# A nanobody against an AbiEi family antitoxin domain

The target was a *Corynebacterium hesseae* protein containing an AbiEi family antitoxin domain, of the kind found in type IV toxin-antitoxin systems. The sequence used may represent just one domain of the protein.

Target sequence: MKAWTTAELREMGLSKEAIRRKLRAGKLFRVHRGIYSDEWSPLAVARALAHGLSRIHFTGKTAREIHLGRKLTFPLEAEGPRTLKGKNFEVTHSRLSATTKVNDLPVVQVLWAARRLAGLESLVLRPS

The binder was a nanobody of 116 residues, numbered here sequentially along the chain.

Starting nanobody: QVQLQESGGGLVQAGGSLRLSCVASGRSISTDLMVWFRQAPGKERKFVAAIIVDETDYAESVKGRFTISRDNAKNTVHLQMNSLKPEDTAVYYCHSVDMDTEEQYWGKGTQVTVSS

Folding the sequences together gives this model.
Amino acid sequence: MKAWTTAELREMGLSKEAIRRKLRAGKLFRVHRGIYSDEWSPLAVARALAHGLSRIHFTGKTAREIHLGRKLTFPLEAEGPRTLKGKNFEVTHSRLSATTKVNDLPVVQVLWAARRLAGLESLVLRPS
Amino acid sequence: QVQLQESGGGLVQAGGSLRLSCVASGRSISTDLMVWFRQAPGKERKFVAAIIVDETDYAESVKGRFTISRDNAKNTVHLQMNSLKPEDTAVYYCHSVDMDTEEQYWGKGTQVTVSS
């Protein structure tokens, strides 16, 4: 599965019309404004968001799914420098996160994602 | 039915060590959030250490002295307690959270007493 921004598709020689034709044909999927994937699945969308959005990290249930090796589900939950809502994902603003990577996905550490389930809101976050 | 059974508590002199174990039955805890809590007489239950997958965290008062670990083959979580102090005296509880269902389970606790 591969992901592109609009700029990357244009650098590869695709016109706006060619992009539109691929979308109609189901050969390309729009994940969010300016972000595309060649596949539609929660995992493909997660990789496309990580490729096209700056400094986001998956959080909440999505982080738990990533860390536990579960199949990802929509909507995807992430943190980032500003709040965004898309059709199948939500990014909340966060200043502090203990983060890592799992299978090349940027994700908060699993203890951060799990802390509220056990009433562990006082757990010390580890910086990335 | 799910049960957590703690063991390894007892009486030990200050500076000594104990190793607590929590054995689960009725389900696998390999992907659970596992937590040790402790409760001294007349006080609230307090966080000691947590482990999920390979990530751990500790209460500041036990960092460098206690180590949480998991043995998935034996469905067991351990708390290695070194350099014990009288203030570590408490009942220690094992706690598990099923990360898929959010079901929570508690052990009945094991007494640790650290004498001067």

The site on the target was largely hydrophobic. It comprised helical residues V110, L111, A114, L117 and A118, nearby loop residues L120 and L123, and a more polar flank carrying R64, H67, L68 and R70. All structures and effects on binding described here came from computational prediction, so they are plausible estimates rather than measurements.

Each round mutated the reference, meaning the best design up to that point, and was judged against it.

## CDR3 and the target's arginines

Round 1 introduced V97H and D100N into CDR3. The binder's V97 had packed against target L117 and A118, while D100 had formed a salt bridge with target R70. Predicted binding was weaker, and the starting design remained the reference. The variant could not be placed reliably on the target. A polar ring may have suited the hydrophobic patch poorly, but its effect could not be separated from the loss of charge.

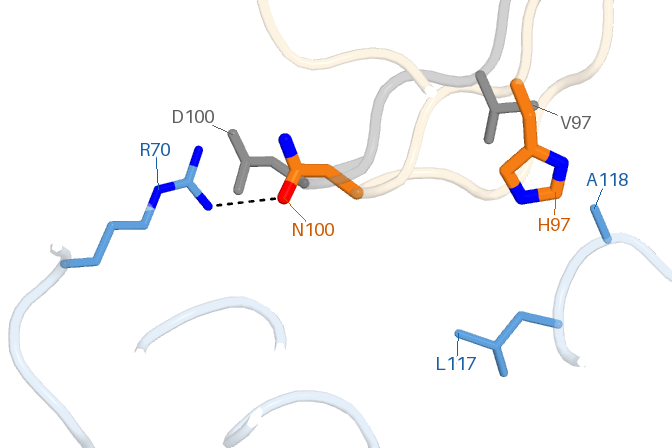
V97H and D100N are shown near target R70, L117 and A118, with old side chains in gray, new ones in orange and target residues in blue. Throughout, dashed lines are the polar contacts of just the one model drawn; the description keeps to bonds found in a majority of the models.

Round 2 paired L33A in CDR1 with E102K in CDR3. L33 had grazed target L111, A114, A118 and L120, and E102 had bridged to target R64 and rested on L117. Predicted affinity fell, so neither mutation was kept. No dependable pose emerged. Lysine would have faced a like charge on R64, and alanine may have left a hydrophobic gap.

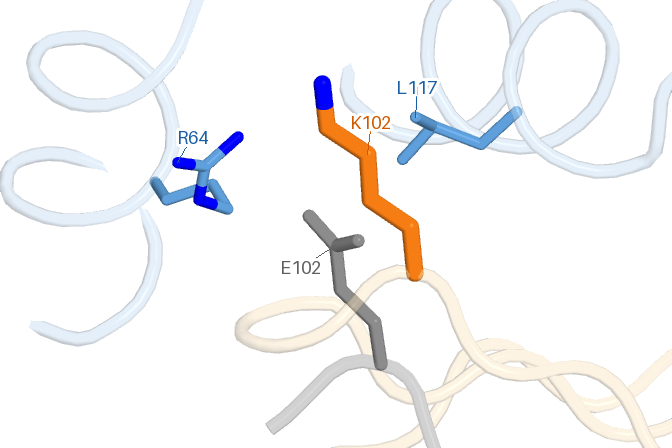
E102K is shown with target R64 and L117.

Round 3 combined V53L in CDR2 with D100S. V53 had only brushed target H67 and L68, whereas D100 held the salt bridge to R70. Predicted binding was stronger, and the variant became the reference. L53 packed against target V110, while S100 lay lightly against L68 and R70. The longer leucine may have supplied useful hydrophobic contact. Whichever mutation was responsible, the salt bridge appeared dispensable.

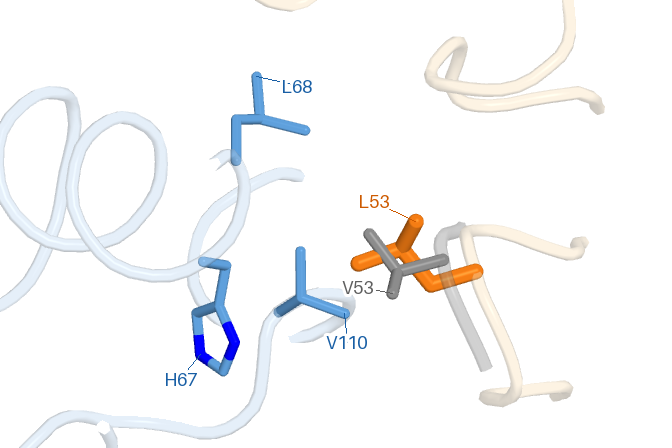
V53L is shown with target H67, L68 and V110.

## Around target L111 and L117

Round 4 made A50K in CDR2 and Q104F in CDR3. A50 had been in marginal contact with target L111 and L120, and Q104 had hydrogen-bonded to the backbone of target L117. Predicted affinity fell sharply, and both mutations were discarded. The binding mode became uncertain. Lysine probably brought a long, charged chain into a nonpolar space, and a phenylalanine side chain could not form glutamine's hydrogen bond.

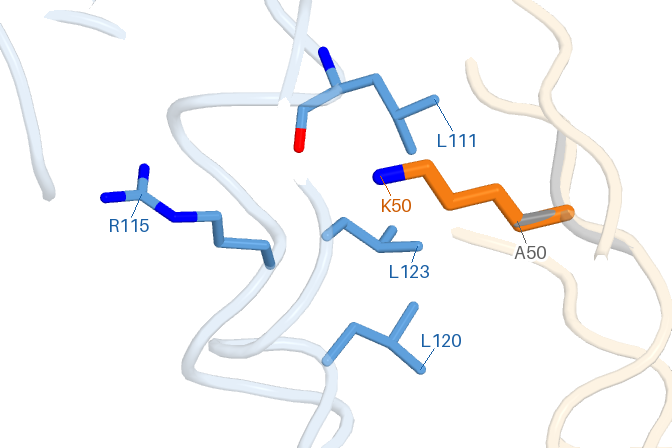
A50K is shown with target L111, R115, L120 and L123, with the variant laid onto the earlier design's pose.

In round 5, D57S in CDR2 accompanied S100Y. D57 had skimmed target L111, L123 and L125, just as S100 had skimmed L68 and R70. The pair was expected to enhance affinity and was carried forward. S57 still made little contact, but Y100 packed against target R70. Aromatic rings can stack favorably on arginine, and removing a carboxylate from among leucines may also have helped.

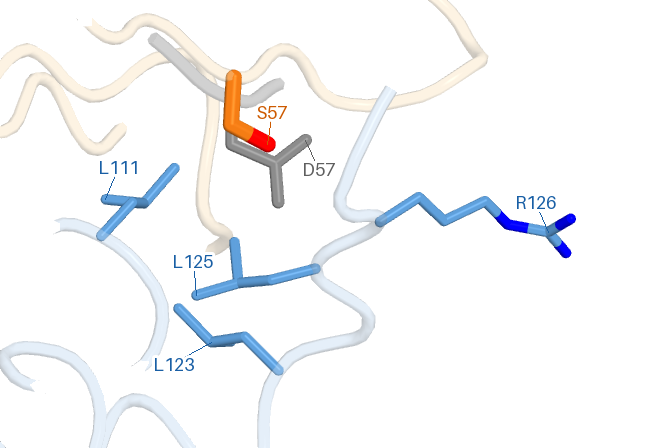
D57S is shown with target L111, L123, L125 and R126.

Round 6 joined M99Q to Q104F. M99 had packed against target R64, L68 and A114, with a backbone hydrogen bond to R64, and Q104 was still bonded to the L117 backbone. Predicted binding was much weaker, and the reference stood. The variant had no convincing pose. Glutamine at 99 would have made a largely hydrophobic contact polar. Q104F had now appeared in two large losses, which cast suspicion on it without isolating it.

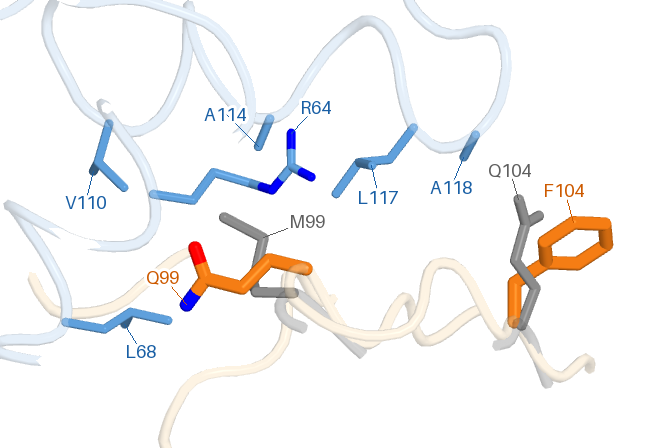
M99Q and Q104F are shown with target R64, L68, V110, A114, L117 and A118, with the variant superimposed on the earlier design's pose.

Round 7 tested S57N alone, at a serine that lightly touched target L111 and L125. Predicted affinity was essentially unchanged, and serine was retained. N57 packed against target L111, L123 and L125, yet the added contact brought no evident benefit, perhaps because a polar amide gains little from lying against leucines.

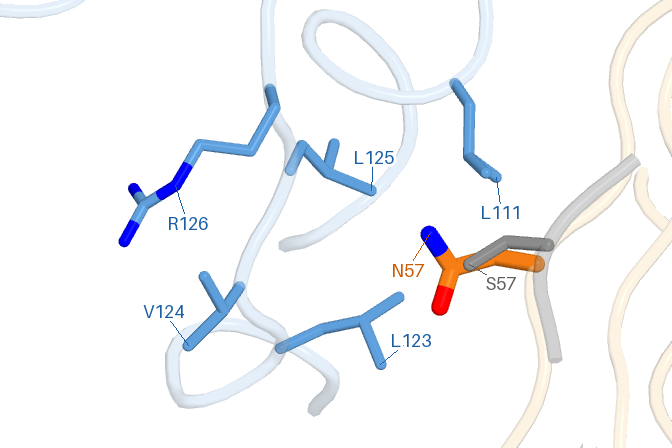
S57N is shown with target L111, L123, V124, L125 and R126.

## CDR1, CDR2 and the helix bearing A114

Round 8 brought L33H together with V97M. In the reference, L33 rested on target A114 and V97 on target L117. This combination was expected to reduce affinity greatly and was dropped. No trustworthy complex was obtained. Histidine may have been too polar for the helix face, or methionine too long for the space that valine had filled.

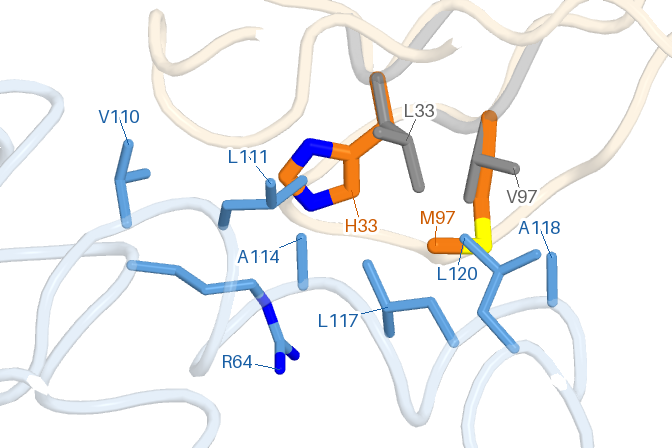
L33H and V97M are shown, overlaid on the earlier design's pose, with target R64, V110, L111, A114, L117, A118 and L120.

Round 9 changed two CDR1 residues through L33F and V35N. L33 had packed on target A114, and V35 had made slight contact with target L120. Predicted binding stayed about the same, as did the reference. F33 spread across target A114, R115 and A118, while N35 remained at the edge of L120. The binder's S57 gained packing on target L111 and a hydrogen bond to R115. However, the binder's E55 lost its contact with target Q109 and its hydrogen bonds to the V110 and L111 backbone, so gains and losses may have cancelled.

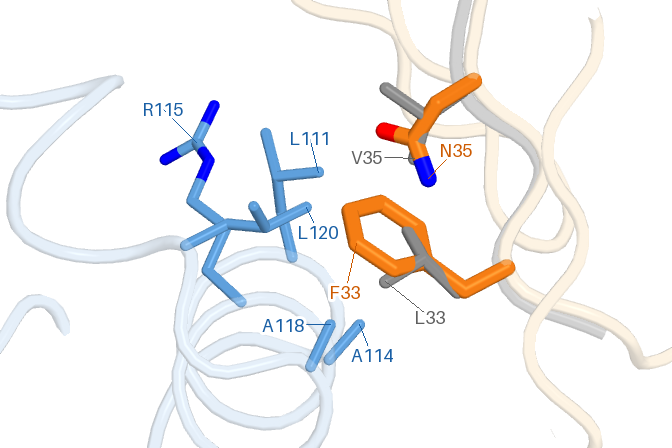
L33F and V35N are shown with target L111, A114, R115, A118 and L120.

Round 10 combined L33G with I52H in CDR2. The leucine had contacted target A114, and the isoleucine target V110 and L111. Predicted affinity dropped steeply, and the variant was set aside. Its position on the target was unresolved. Glycine removed a hydrophobic side chain altogether, while histidine put a bulky polar ring beside aliphatic residues, and either could have disturbed the fit.

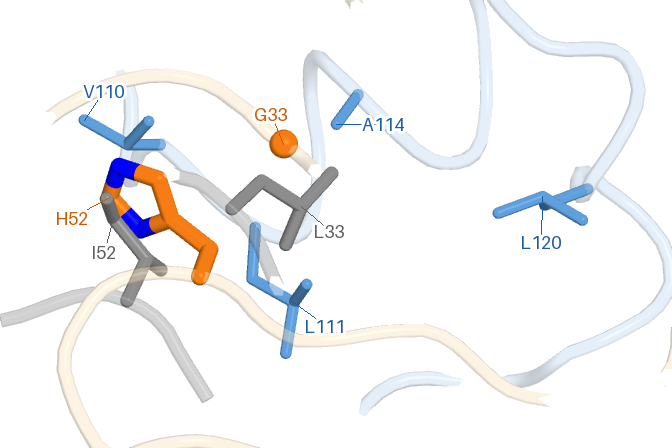
I52H and L33G are shown with target V110, L111, A114 and L120.

Round 11 introduced L53F and Y100F. L53 had packed against target H67 and V110, and Y100 against target R70. Predicted binding was weaker, so the reference was kept. F53 retained V110 but no longer packed on H67, while F100 still lay against R70. The rigid ring at 53 may have fitted less well than leucine, although the missing tyrosine hydroxyl could also have mattered.

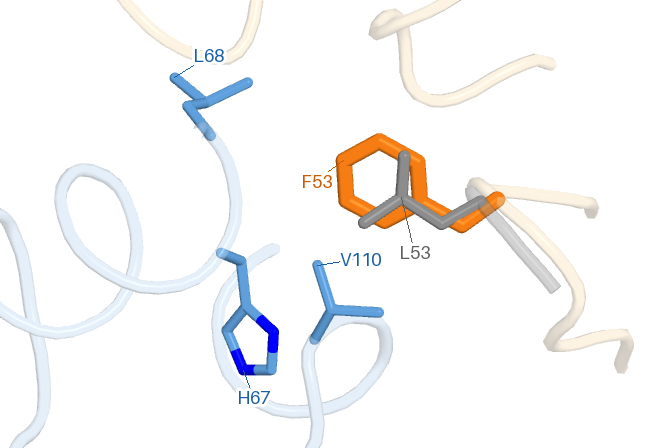
L53F is shown with target H67, L68 and V110.

Round 12 made L33F and L53F together, replacing the leucines that met target A114 and target H67 and V110, respectively. A large fall in predicted affinity followed, and neither mutation was adopted. No pose could be assigned with confidence. Since L33F had been tolerated in round 9, the likelier cause was F53 or crowding by the two rings together.

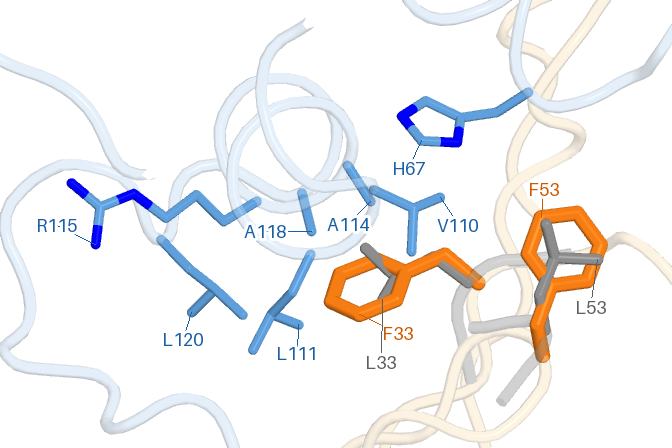
L33F and L53F are shown with target H67, V110, L111, A114, R115, A118 and L120.

## The surface around target V110

Round 13 made the single mutation I52A, at the residue that packed on target V110 and L111. Predicted binding was much stronger, and this design became the reference. A52 kept only the L111 contact, but the binder's M99 now reached target V110. The branched isoleucine had probably been in the way, and trimming it may have let CDR3 settle more closely against the helix.

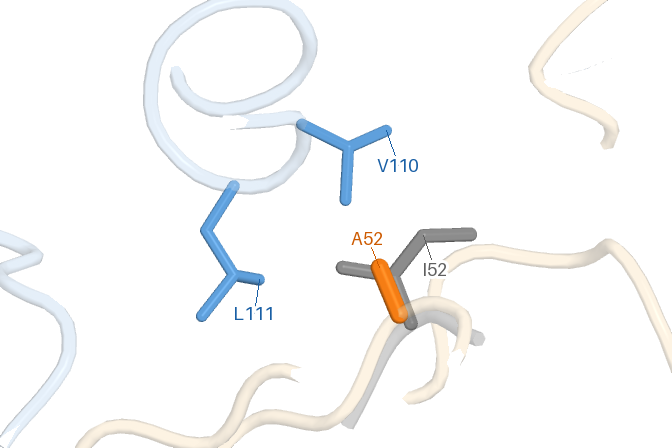
I52A is shown with target V110 and L111.

Round 14 tested M99F. The methionine had packed against target R64, L68, V110 and A114 and made a backbone hydrogen bond to R64. The mutation was expected to reduce affinity substantially and was not kept. F99 preserved all of those contacts. Elsewhere the binder's A52 gained target V110, and its L33 lost target A114. These small shifts did not explain so large an effect, though a flexible methionine may have followed the uneven surface better than a flat ring.

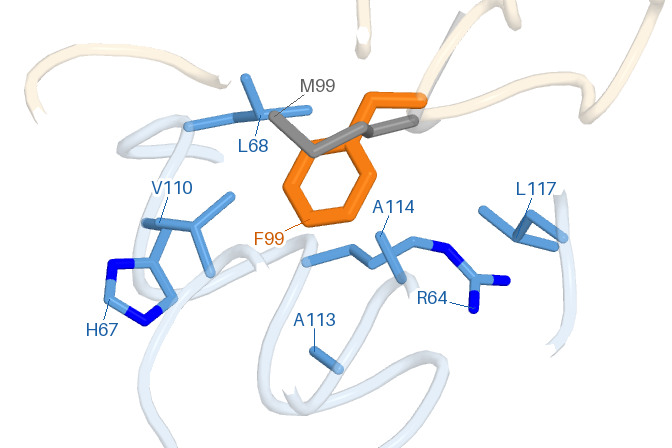
M99F is shown with target R64, H67, L68, V110, A113, A114 and L117.

Round 15 applied L33F by itself to the leucine resting on target A114. Predicted affinity hardly moved, and leucine stayed. F33 touched target L111, A114, R115 and A118. The position evidently had room for a larger hydrophobic group, but touching more residues did not in itself improve the design.

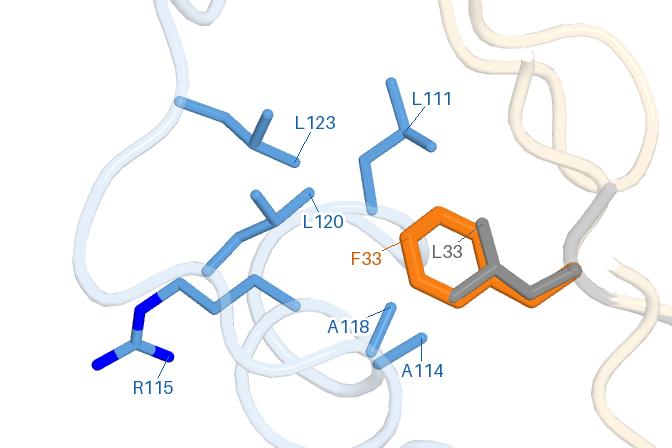
L33F is shown with target L111, A114, R115, A118, L120 and L123.

Round 16 combined A52I with Y100E. A52 had packed on target L111, and Y100 on target R70. Predicted binding was far weaker, leaving the reference in place. I52 again contacted V110 and L111, and E100 formed a salt bridge with R70. The binder's M99 lost target L68 and V110 while gaining L117, and its L53 gained L68. Round 13 suggested that restoring isoleucine accounted for much of the loss. The glutamate's own effect was not isolated, but its salt bridge did not compensate.

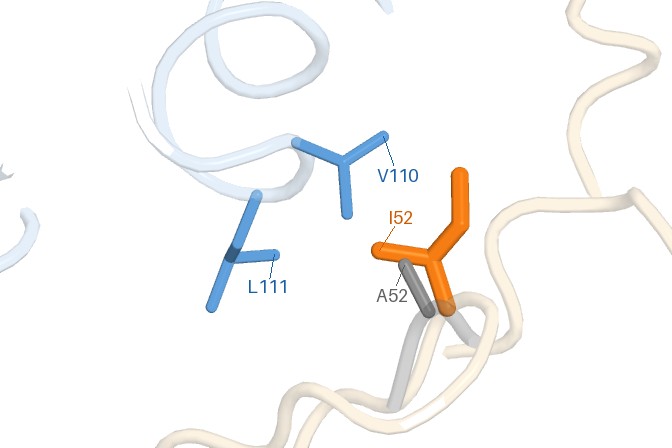
A52I is shown with target V110 and L111.

## What the target asks of a binder

The best design overall was that of round 13, which differed from the start by I52A, V53L, D57S and D100Y. Its interface was modelled with confidence, and its predicted binding was much stronger than that of the starting nanobody.

Final nanobody: QVQLQESGGGLVQAGGSLRLSCVASGRSISTDLMVWFRQAPGKERKFVAAIALDETSYAESVKGRFTISRDNAKNTVHLQMNSLKPEDTAVYYCHSVDMYTEEQYWGKGTQVTVSS

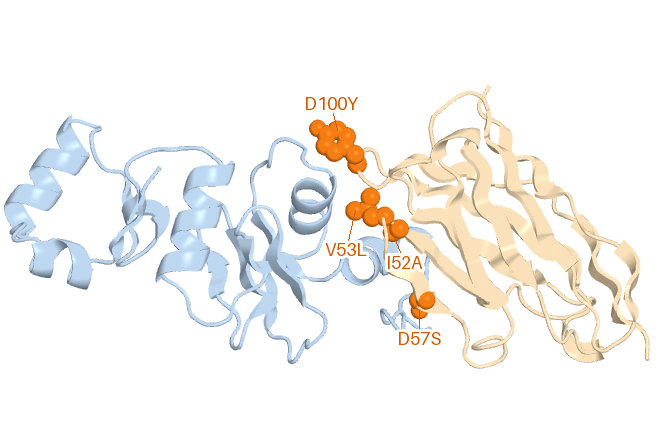
The whole final complex is shown with the target in pale blue, the binder in pale orange and the side chains that differ from the start as orange spheres.

The predictions favored a close hydrophobic fit along the target's V110 to A118 stretch. The clearest preferences, each supported by a single mutation, were for a small alanine at binder position 52 and a flexible methionine at 99. Leucine or phenylalanine served at 33, and serine or asparagine at 57. Evidence from paired mutations also favored leucine at 53, valine at 97 and tyrosine at 100, where the ring lay against target R70.

Several other binder residues supported the modelled interface. Framework residues F37 and F47 covered the target's L120 and L123 region, and T31 rested on target L68. E55 hydrogen-bonded to the target backbone at V110 and L111, Q104 did so at L117, and E102 paired with target R64. None was mutated alone, so their individual importance remained uncertain.

The predictions argued against bulk at binder position 52 and phenylalanine at 99. More tentatively, they disfavored phenylalanine at 53 or 104, lysine at 50 or 102, very small residues at 33, and polar side chains at 33, 97 or 99. They favored side chains that fitted the available space and left their neighbors room to pack, over those that merely added contacts or a salt bridge to target R70.